# Substitutions in a minibinder against a G39P domain protein

The target was the replicative helicase inhibitor G39P N-terminal domain-containing protein.

Target sequence: MRLTETGALLALISAYDNRNFNEETTAAWYDLLSPYTLAEAKHAVKKHYSETRDWLMPADVLRIIKTERRTRLAKVETIVPSRADMTDTAAELATTKALSKAIASGQLTPEQYGDYLRSDTPWSTYRRGILALKGAA

Starting binder sequence: MSKELKKAIAEYLISKMKELAKNPSPSTLPTFLFYLAMVFEIVLNDDDDDDDEEEEEKIDRELLKLLIEFLNKIKAQ

Predicted structure:
């Protein structure tokens, strides 16, 4: 997520617990949360405050995001590229890593992953199609 | 989108956000967030490979400053 997105997350947190925050607080949270998506972090904040009254720290957000990433990955037995991405070992490994990350973060659903495999479409092409649908919405 | 057009759009949207920040209120917060989202979608989240990362970071910091300023002024009311 970007720095401003982290600020938006802290605004959401402040709506639950009335904490004050500033640019320095935002930068500190950004340092920990930047590898993850705003969508994942927003879900984690809402989940935390739906389940407990405890003060929310970055570790609570990270724990929920990492647990949910593991759960999404566990739903897929083996992550393999489509035939279109099996041109050589380097391309196959790079695509497998990209697919794993997309599945873990929730960017690619199990249904979409199945469609990607059946389409015999390169991941680069299929990913653009997914991003275009999100941008159009 | 050209680099010059992105910069012009960003400057316009940021000027609108600054105008709203002069008299922040809960009633104008949705409009402020709409302009913020437009800068984010059109300027910062464009997938052009030729984007100036230093300029985008500068815009990102300015957006954060405006957001915090707006929210803090609403809380102080």
């Amino acid at each position: 997520m970007r720095l401003t997105e982290t600020g938006a997350l802290l605004a959401l947190i402040s709506a639950y617990d009335n904490r004050n925050f500033n640019e320095e607080t935002t930068a500190a949270w950004y340092d920990l949360l930047s590898p993850y998506t705003l969508a994942e972090a927003k879900h984690a904040v809402k989940k935390h405050y739906s389940e407990t009254r405890d003060w929310l720290m970055p570790a609570d957000v990270l724990r929920i995001i990492k647990t949910e990433r593991r759960t999404r990955l566990a739903k897929v037995e083996t992550i393999v590229p489509s035939r279109a991405d099996m041109t050589d070992t380097a391309a196959e490994l790079a695509t497998t890593k990209a697919l794993s990350k997309a599945i873990a973060s929730g960017q690619l659903t199990p249904e979409q992953y199945g469609d990607y495999l059946r389409s015999d479409t390169p991941w680069s092409t299929y990913r653009r199609g997914i991003l275009a649908l999100k941008g159009a919405a | 989108m050209s680099k010059e057009l992105k910069k012009a759009i960003a400057e316009y949207l940021i000027s609108k956000m600054k105008e709203l920040a002069k008299n922040p209120s809960p009633s104008t917060l949705p409009t402020f967030l709409f302009y913020l989202a437009m800068v984010f979608e059109i300027v910062l989240n464009d997938d052009d490979d030729d984007d100036d990362e230093e300029e985008e970071e500068k815009i990102d910091r300015e957006l954060l400053k405006l957001l915090i300023e707006f929210l803090n002024k609403i809380k102080a009311q």

Every structure and outcome described here was computed, and none was confirmed by experiment.

## Round 1: I68H

Histidine replaced I68, which lay in the binder's third helix against target F21, N22 and E23. In this binder, I68H sharply reduced predicted binding. The variant had no reliable placement on the target, so one can only infer that a polar ring suited the spot beside F21 poorly. The starting design remained the parent.

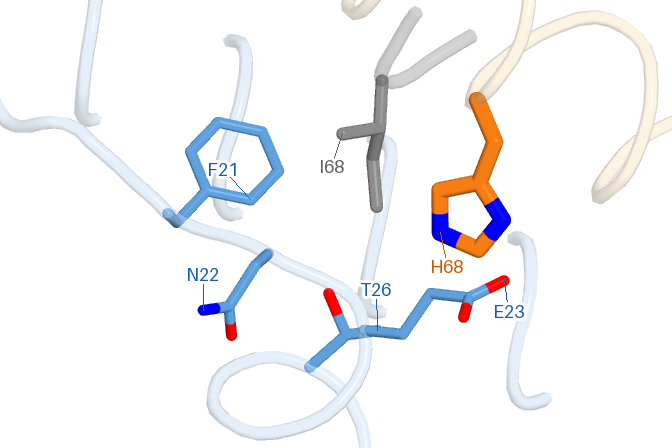
I68H beside target F21, N22, E23 and T26, with the old side chain gray, the new one orange and target residues blue. In every panel, a dashed line is a polar contact in that particular model; the text counts only contacts that most of the models share.

## Round 2: D60E

Binder D60, here lengthened to glutamate, touched target R2 and L3 and hydrogen-bonded to T4 and the backbone of L3 and T4. Predicted binding went steeply downward, and the bound arrangement became uncertain. Aspartate probably capped the start of a target helix, where backbone amides lack partners, and an extra methylene could spoil that geometry.

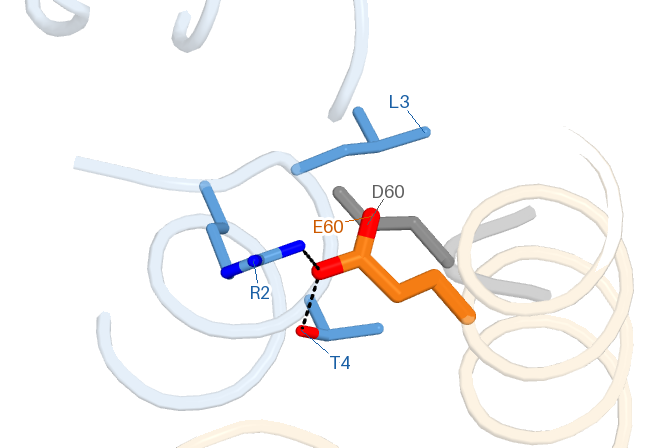
D60E with target R2, L3 and T4.

## Round 3: D60N

The same aspartate, facing target R2, L3 and T4, became asparagine, similar in size but uncharged. As far as predicted binding went, D60N was highly detrimental. No dependable complex emerged, which suggests that the site needed the charged carboxylate as well as the short reach.

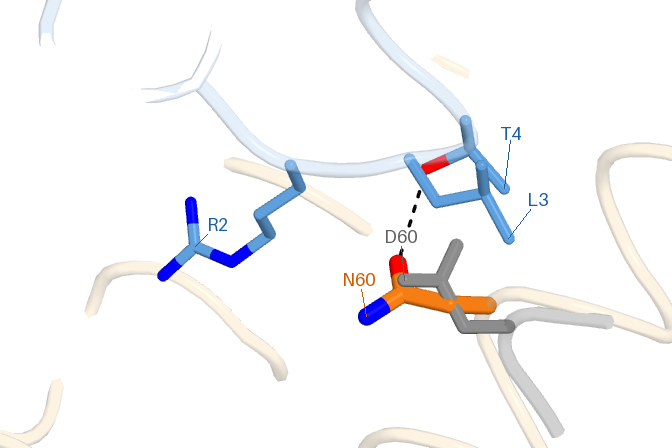
D60N with target R2, L3 and T4.

## Round 4: Y12A, K65R and I68V

Three binder positions changed together: Y12 had no steady target contact, K65 touched target E23, and I68 touched F21, N22 and E23. With these substitutions, affinity was expected to increase, and the variant became the parent. A12 made no lasting contact, R65 still met E23, and V68 kept only F21 and N22. The smaller valine may have fitted better, but this round could not apportion the credit.

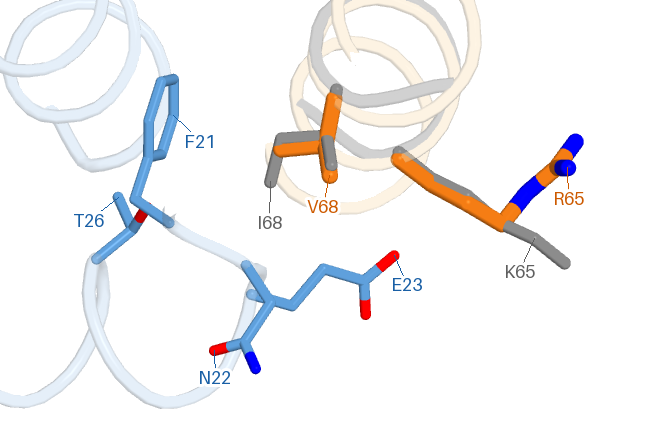
I68V and K65R with target F21, N22, E23 and T26.

## Round 5: E4A

Alanine replaced E4, a residue in the binder's first helix with no consistent target contact. The model said E4A strengthened the interface, and it was carried forward. A4 made no steady contact either, so contacts do not explain the gain. Alanine's preference for helices might have helped the fold.

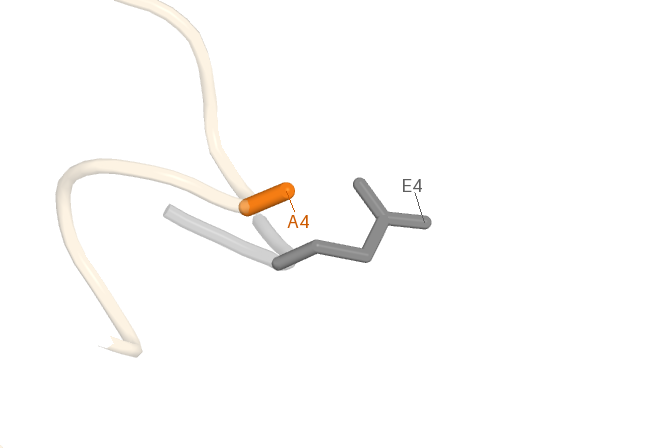
E4A, with no target residue near enough to be drawn.

## Round 6: L64R

Binder L64, nestled among target L3, E23 and T26, became arginine. L64R greatly reduced modelled binding and left the binder's position unresolved. Although E23 offered an opposite charge, a long, charged side chain probably could not fit the space that leucine filled.

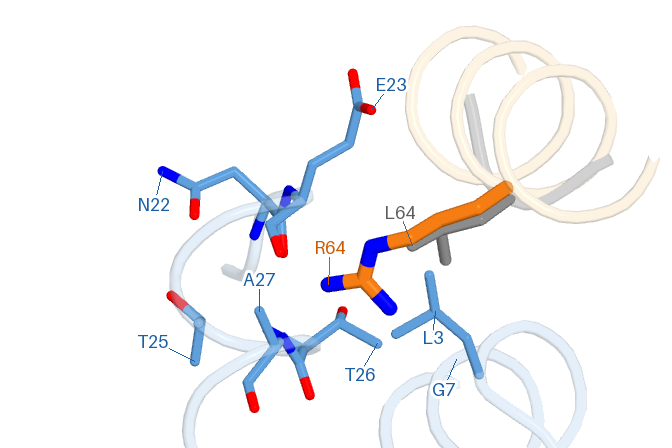
L64R laid onto the parent's pose, near target L3, G7, E23 and T26.

## Round 7: D60E

D60E was tried again in the updated parent, where D60 still hydrogen-bonded to target L3 and T4. The direction of predicted binding was sharply downward, with no trustworthy complex. The gains made elsewhere apparently could not offset a misplaced carboxylate.

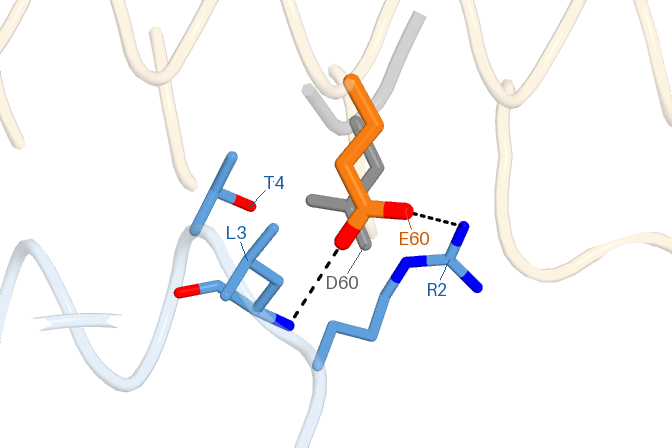
D60E beside target R2, L3 and T4.

## Round 8: R65M, L71V and K75Y

Before these substitutions, binder R65 touched target E23, L71 rested on F21, and K75 hydrogen-bonded to S14, N20 and the backbone of N18 and R19. For predicted binding, the trio was severely detrimental, and no new contacts could be assigned. Losing the lysine's hydrogen bonds is a plausible cause, though none of the three was tested alone.

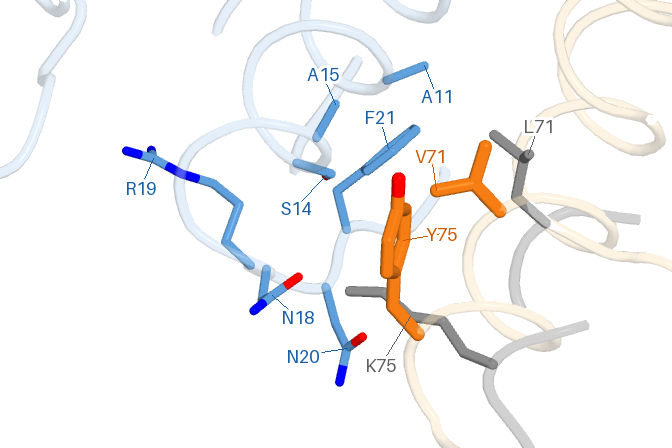
K75Y and L71V near target S14, N18, R19, N20 and F21.

## Round 9: L44M, L64V and N72Q

Binder L44, in the second helix, met target R2 through packing and a backbone hydrogen bond. L64 contacted target L3, E23 and T26, while N72 grazed F21. With all three replaced, affinity was expected to decrease greatly, and no clear binding mode appeared. Valine may have underfilled the space at 64, but the other substitutions could also have contributed.

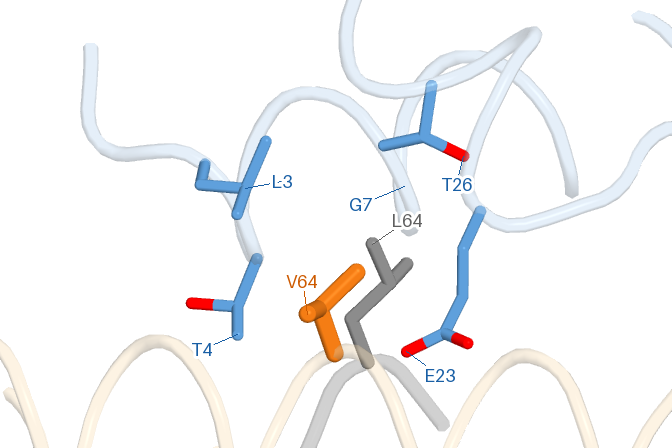
L64V with target L3, T4, G7, E23 and T26.

## Round 10: V68I

Binder V68, which touched target F21 and N22, reverted to isoleucine. The model said V68I greatly weakened the interface, even though I68 regained its contact with target E23. This isolated one substitution from round 4 and showed that valine mattered in this parent. The extra carbon perhaps crowded the site, a reminder that an added contact need not help.

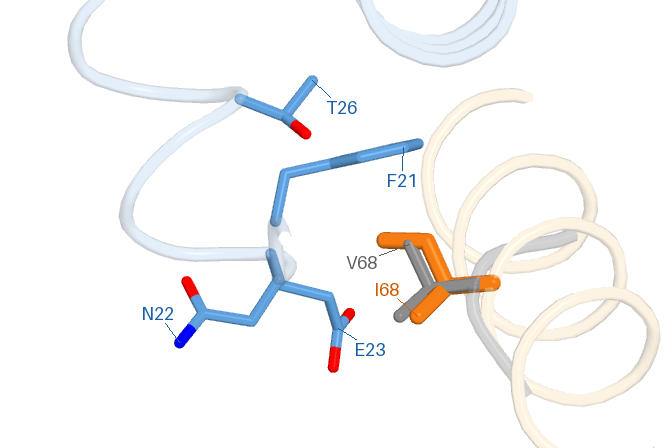
V68I with target F21, N22, E23 and T26.

## Round 11: L64F

Phenylalanine took the place of binder L64 between target L3, E23 and T26. In this binder, L64F cut predicted binding steeply, and the docking became unreliable. Hydrophobicity alone seemed insufficient, as a broad, rigid ring may not fit where leucine did.

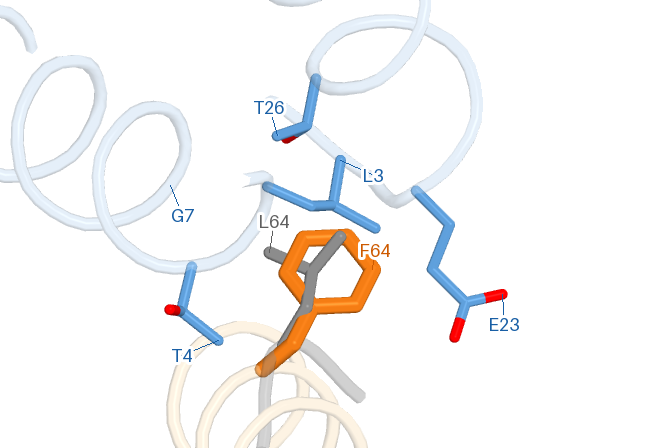
L64F with target L3, T4, G7, E23 and T26.

## Round 12: R61Q

Binder R61, which only brushed target L3, became glutamine. Computed binding moved far downward, with no well-defined complex. So light a contact does not explain the loss. The positive charge may instead have stabilized the binder's very acidic neighbouring stretch.

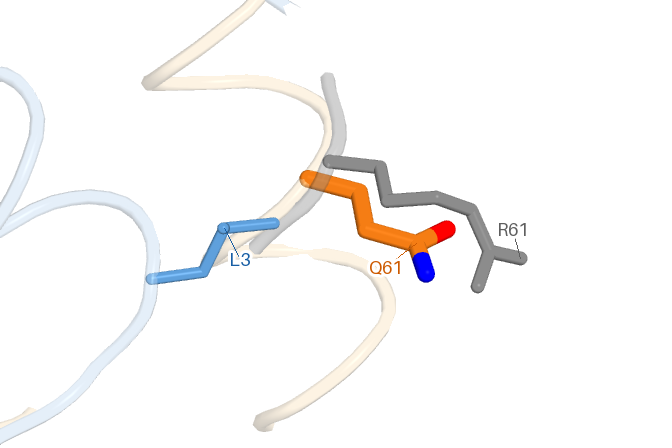
R61Q with target L3.

## Round 13: L71M

Methionine replaced binder L71, which leaned on target F21. As far as modelled binding went, L71M was strongly detrimental. M71 kept F21 and reached target A11, while binder R65 lost its contact with target E23. The longer side chain may have nudged the helix out of its preferred seat.

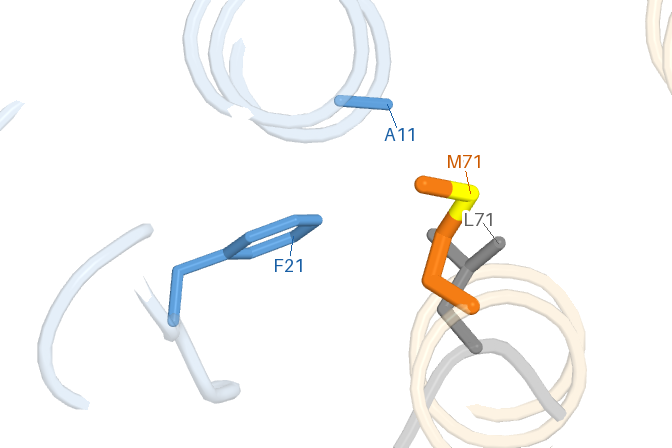
L71M with target A11 and F21.

## Round 14: E56K

This substitution reversed the charge of binder E56, which formed a salt bridge with target R2. With E56K, affinity was predicted to increase, and the variant became the parent. K56 sat close to the like-charged R2, but binder E53 took over the salt bridge. The new pairing may have been more favorable, or lysine may have eased repulsion among the binder's many nearby acidic residues.

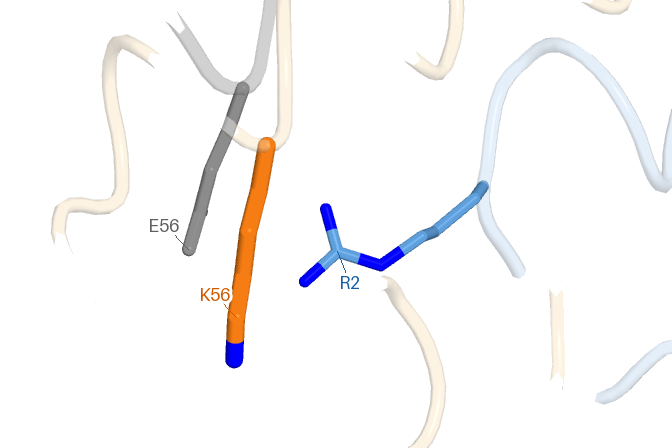
E56K with target R2.

## Round 15: D60M, V68I and L71W

In the parent, D60 hydrogen-bonded to target L3 and T4, V68 touched F21 and N22, and L71 touched F21. The model said replacing all three weakened the interface drastically, and it offered no credible arrangement. Methionine cannot reproduce the carboxylate's hydrogen bonds, V68I had already hurt alone, and tryptophan is bulky, so any of them could have been responsible.

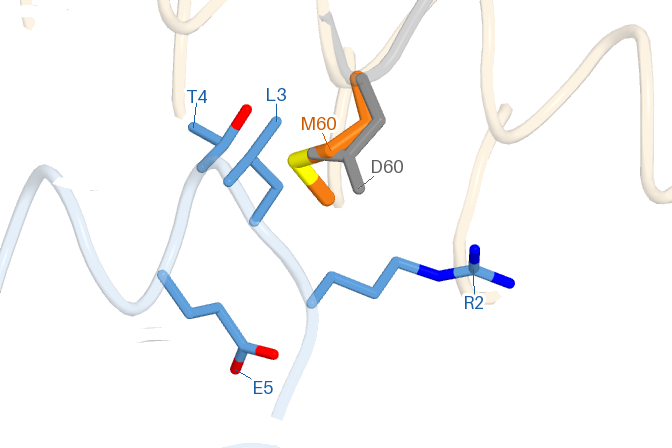
D60M laid onto the parent's pose, with target R2, L3, T4 and E5.

## Round 16: N45Y

Tyrosine replaced N45, a residue of the binder's second helix without a steady target contact. Here N45Y reduced predicted binding. Y45 reached target L131, and binder K56 came to rest against target R2. These contacts do not clearly explain the loss, although pressing two positive side chains together may have carried a cost.

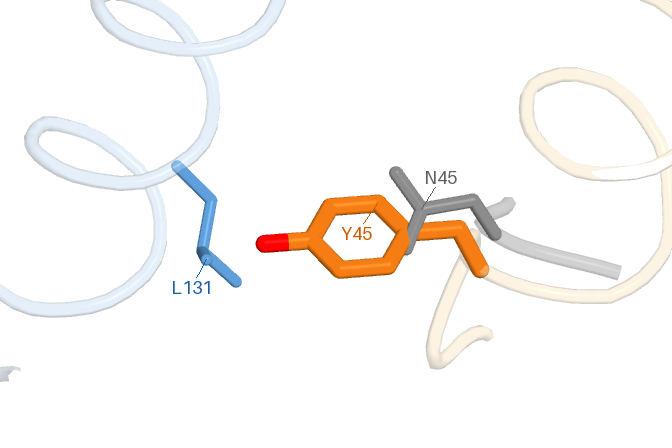
N45Y with target L131.

## Round 17: L64D

Binder L64, here changed to aspartate, lay against target L3, E23 and T26 and made a backbone hydrogen bond to T4. Predicted binding turned sharply downward, and the binder found no definite seat. Aspartate probably removed hydrophobic packing while placing a negative charge beside E23.

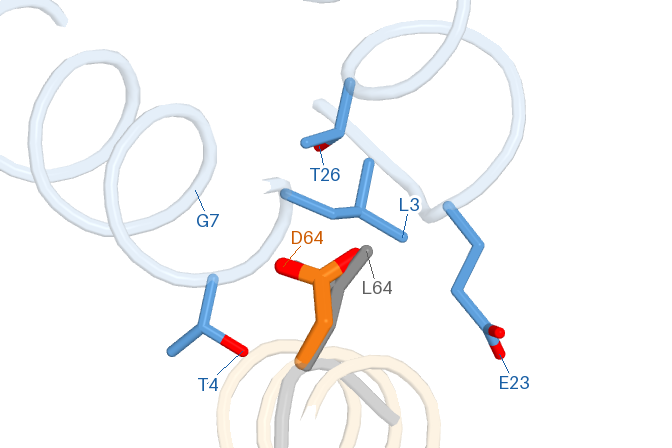
L64D laid onto the parent's pose, with target L3, T4, G7, E23 and T26.

## Round 18: L44A

Binder L44, which held target R2 by packing and a backbone hydrogen bond, was trimmed to alanine. For computed binding, L44A was very detrimental. A44 scarcely reached R2, binder E53 lost its salt bridge to R2, and binder K75 lost its hydrogen bonds to target N18, although binder F40 gained a contact with target T4. Leucine probably positioned R2, with effects that spread along the interface.

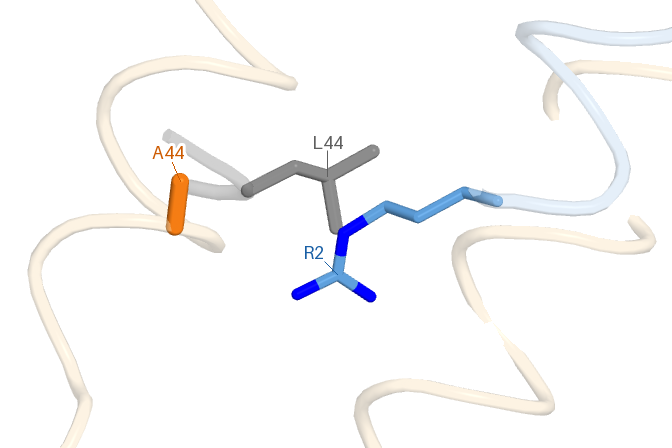
L44A with target R2.

## Round 19: F40L, L67I and V68R

Binder F40 lay against target R2 and E5, L67 covered G7, and V68 touched F21 and N22. With all three substituted, affinity was expected to fall greatly, and the complex could not be placed reliably. Arginine at 68 is a suspect, since other residues larger than valine fared poorly there, but its effect was not separated from those of F40L and L67I.

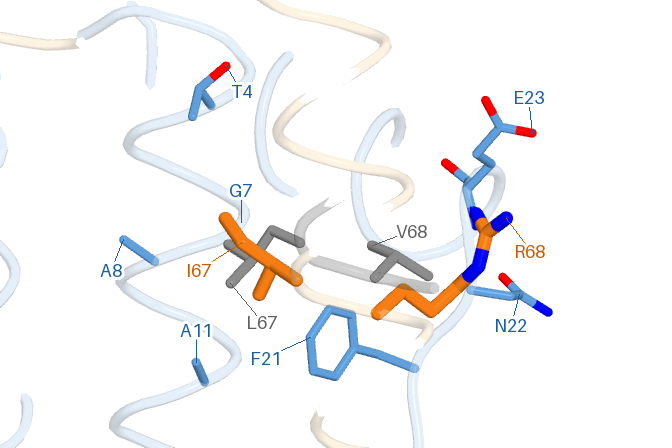
V68R and L67I near target G7, F21, N22 and E23.

## The final design: E4A, Y12A, E56K, K65R and I68V

The best design was the parent established in round 14, which also carried the substitutions from rounds 4 and 5. Its predicted binding was far better than that of the starting design, and its interface was modelled with confidence.

Final binder sequence: MSKALKKAIAEALISKMKELAKNPSPSTLPTFLFYLAMVFEIVLNDDDDDDDEEEKEKIDRELLRLLVEFLNKIKAQ

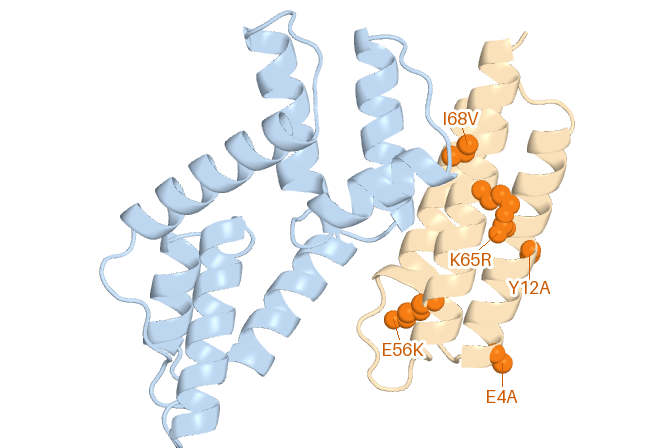
The final complex, with the target pale blue, the binder pale orange and side chains that differ from the start as orange spheres.

## What this target wants from a binder

The predictions favor an interface carried mainly by the binder's third helix. Position 60 calls for aspartate, hydrogen-bonded to target L3 and T4, since neither glutamate nor asparagine could stand in. Position 64 calls for leucine among target L3, E23 and T26, in preference to charged or aromatic residues. Around target F21, the predictions favor compact aliphatic side chains: valine over isoleucine at 68, and leucine over methionine at 71.

At target R2, they favor leucine at binder position 44, and the best design paired R2 with E53 while carrying lysine at 56. They also favor keeping binder R61 and placing alanine at 4, for reasons the contacts do not reveal. Binder F40, L63, R65 and L67 supplied further packing, and K75 hydrogen-bonded to the target loop from N18 to N20, but none of these was tested alone.

The main changes to avoid are altering the length or charge of D60, shrinking L44, and adding bulk or reach at 64, 68 or 71. Extra contacts were no guarantee of a gain, as V68I, L71M and N45Y each touched an additional target residue and each lowered predicted binding.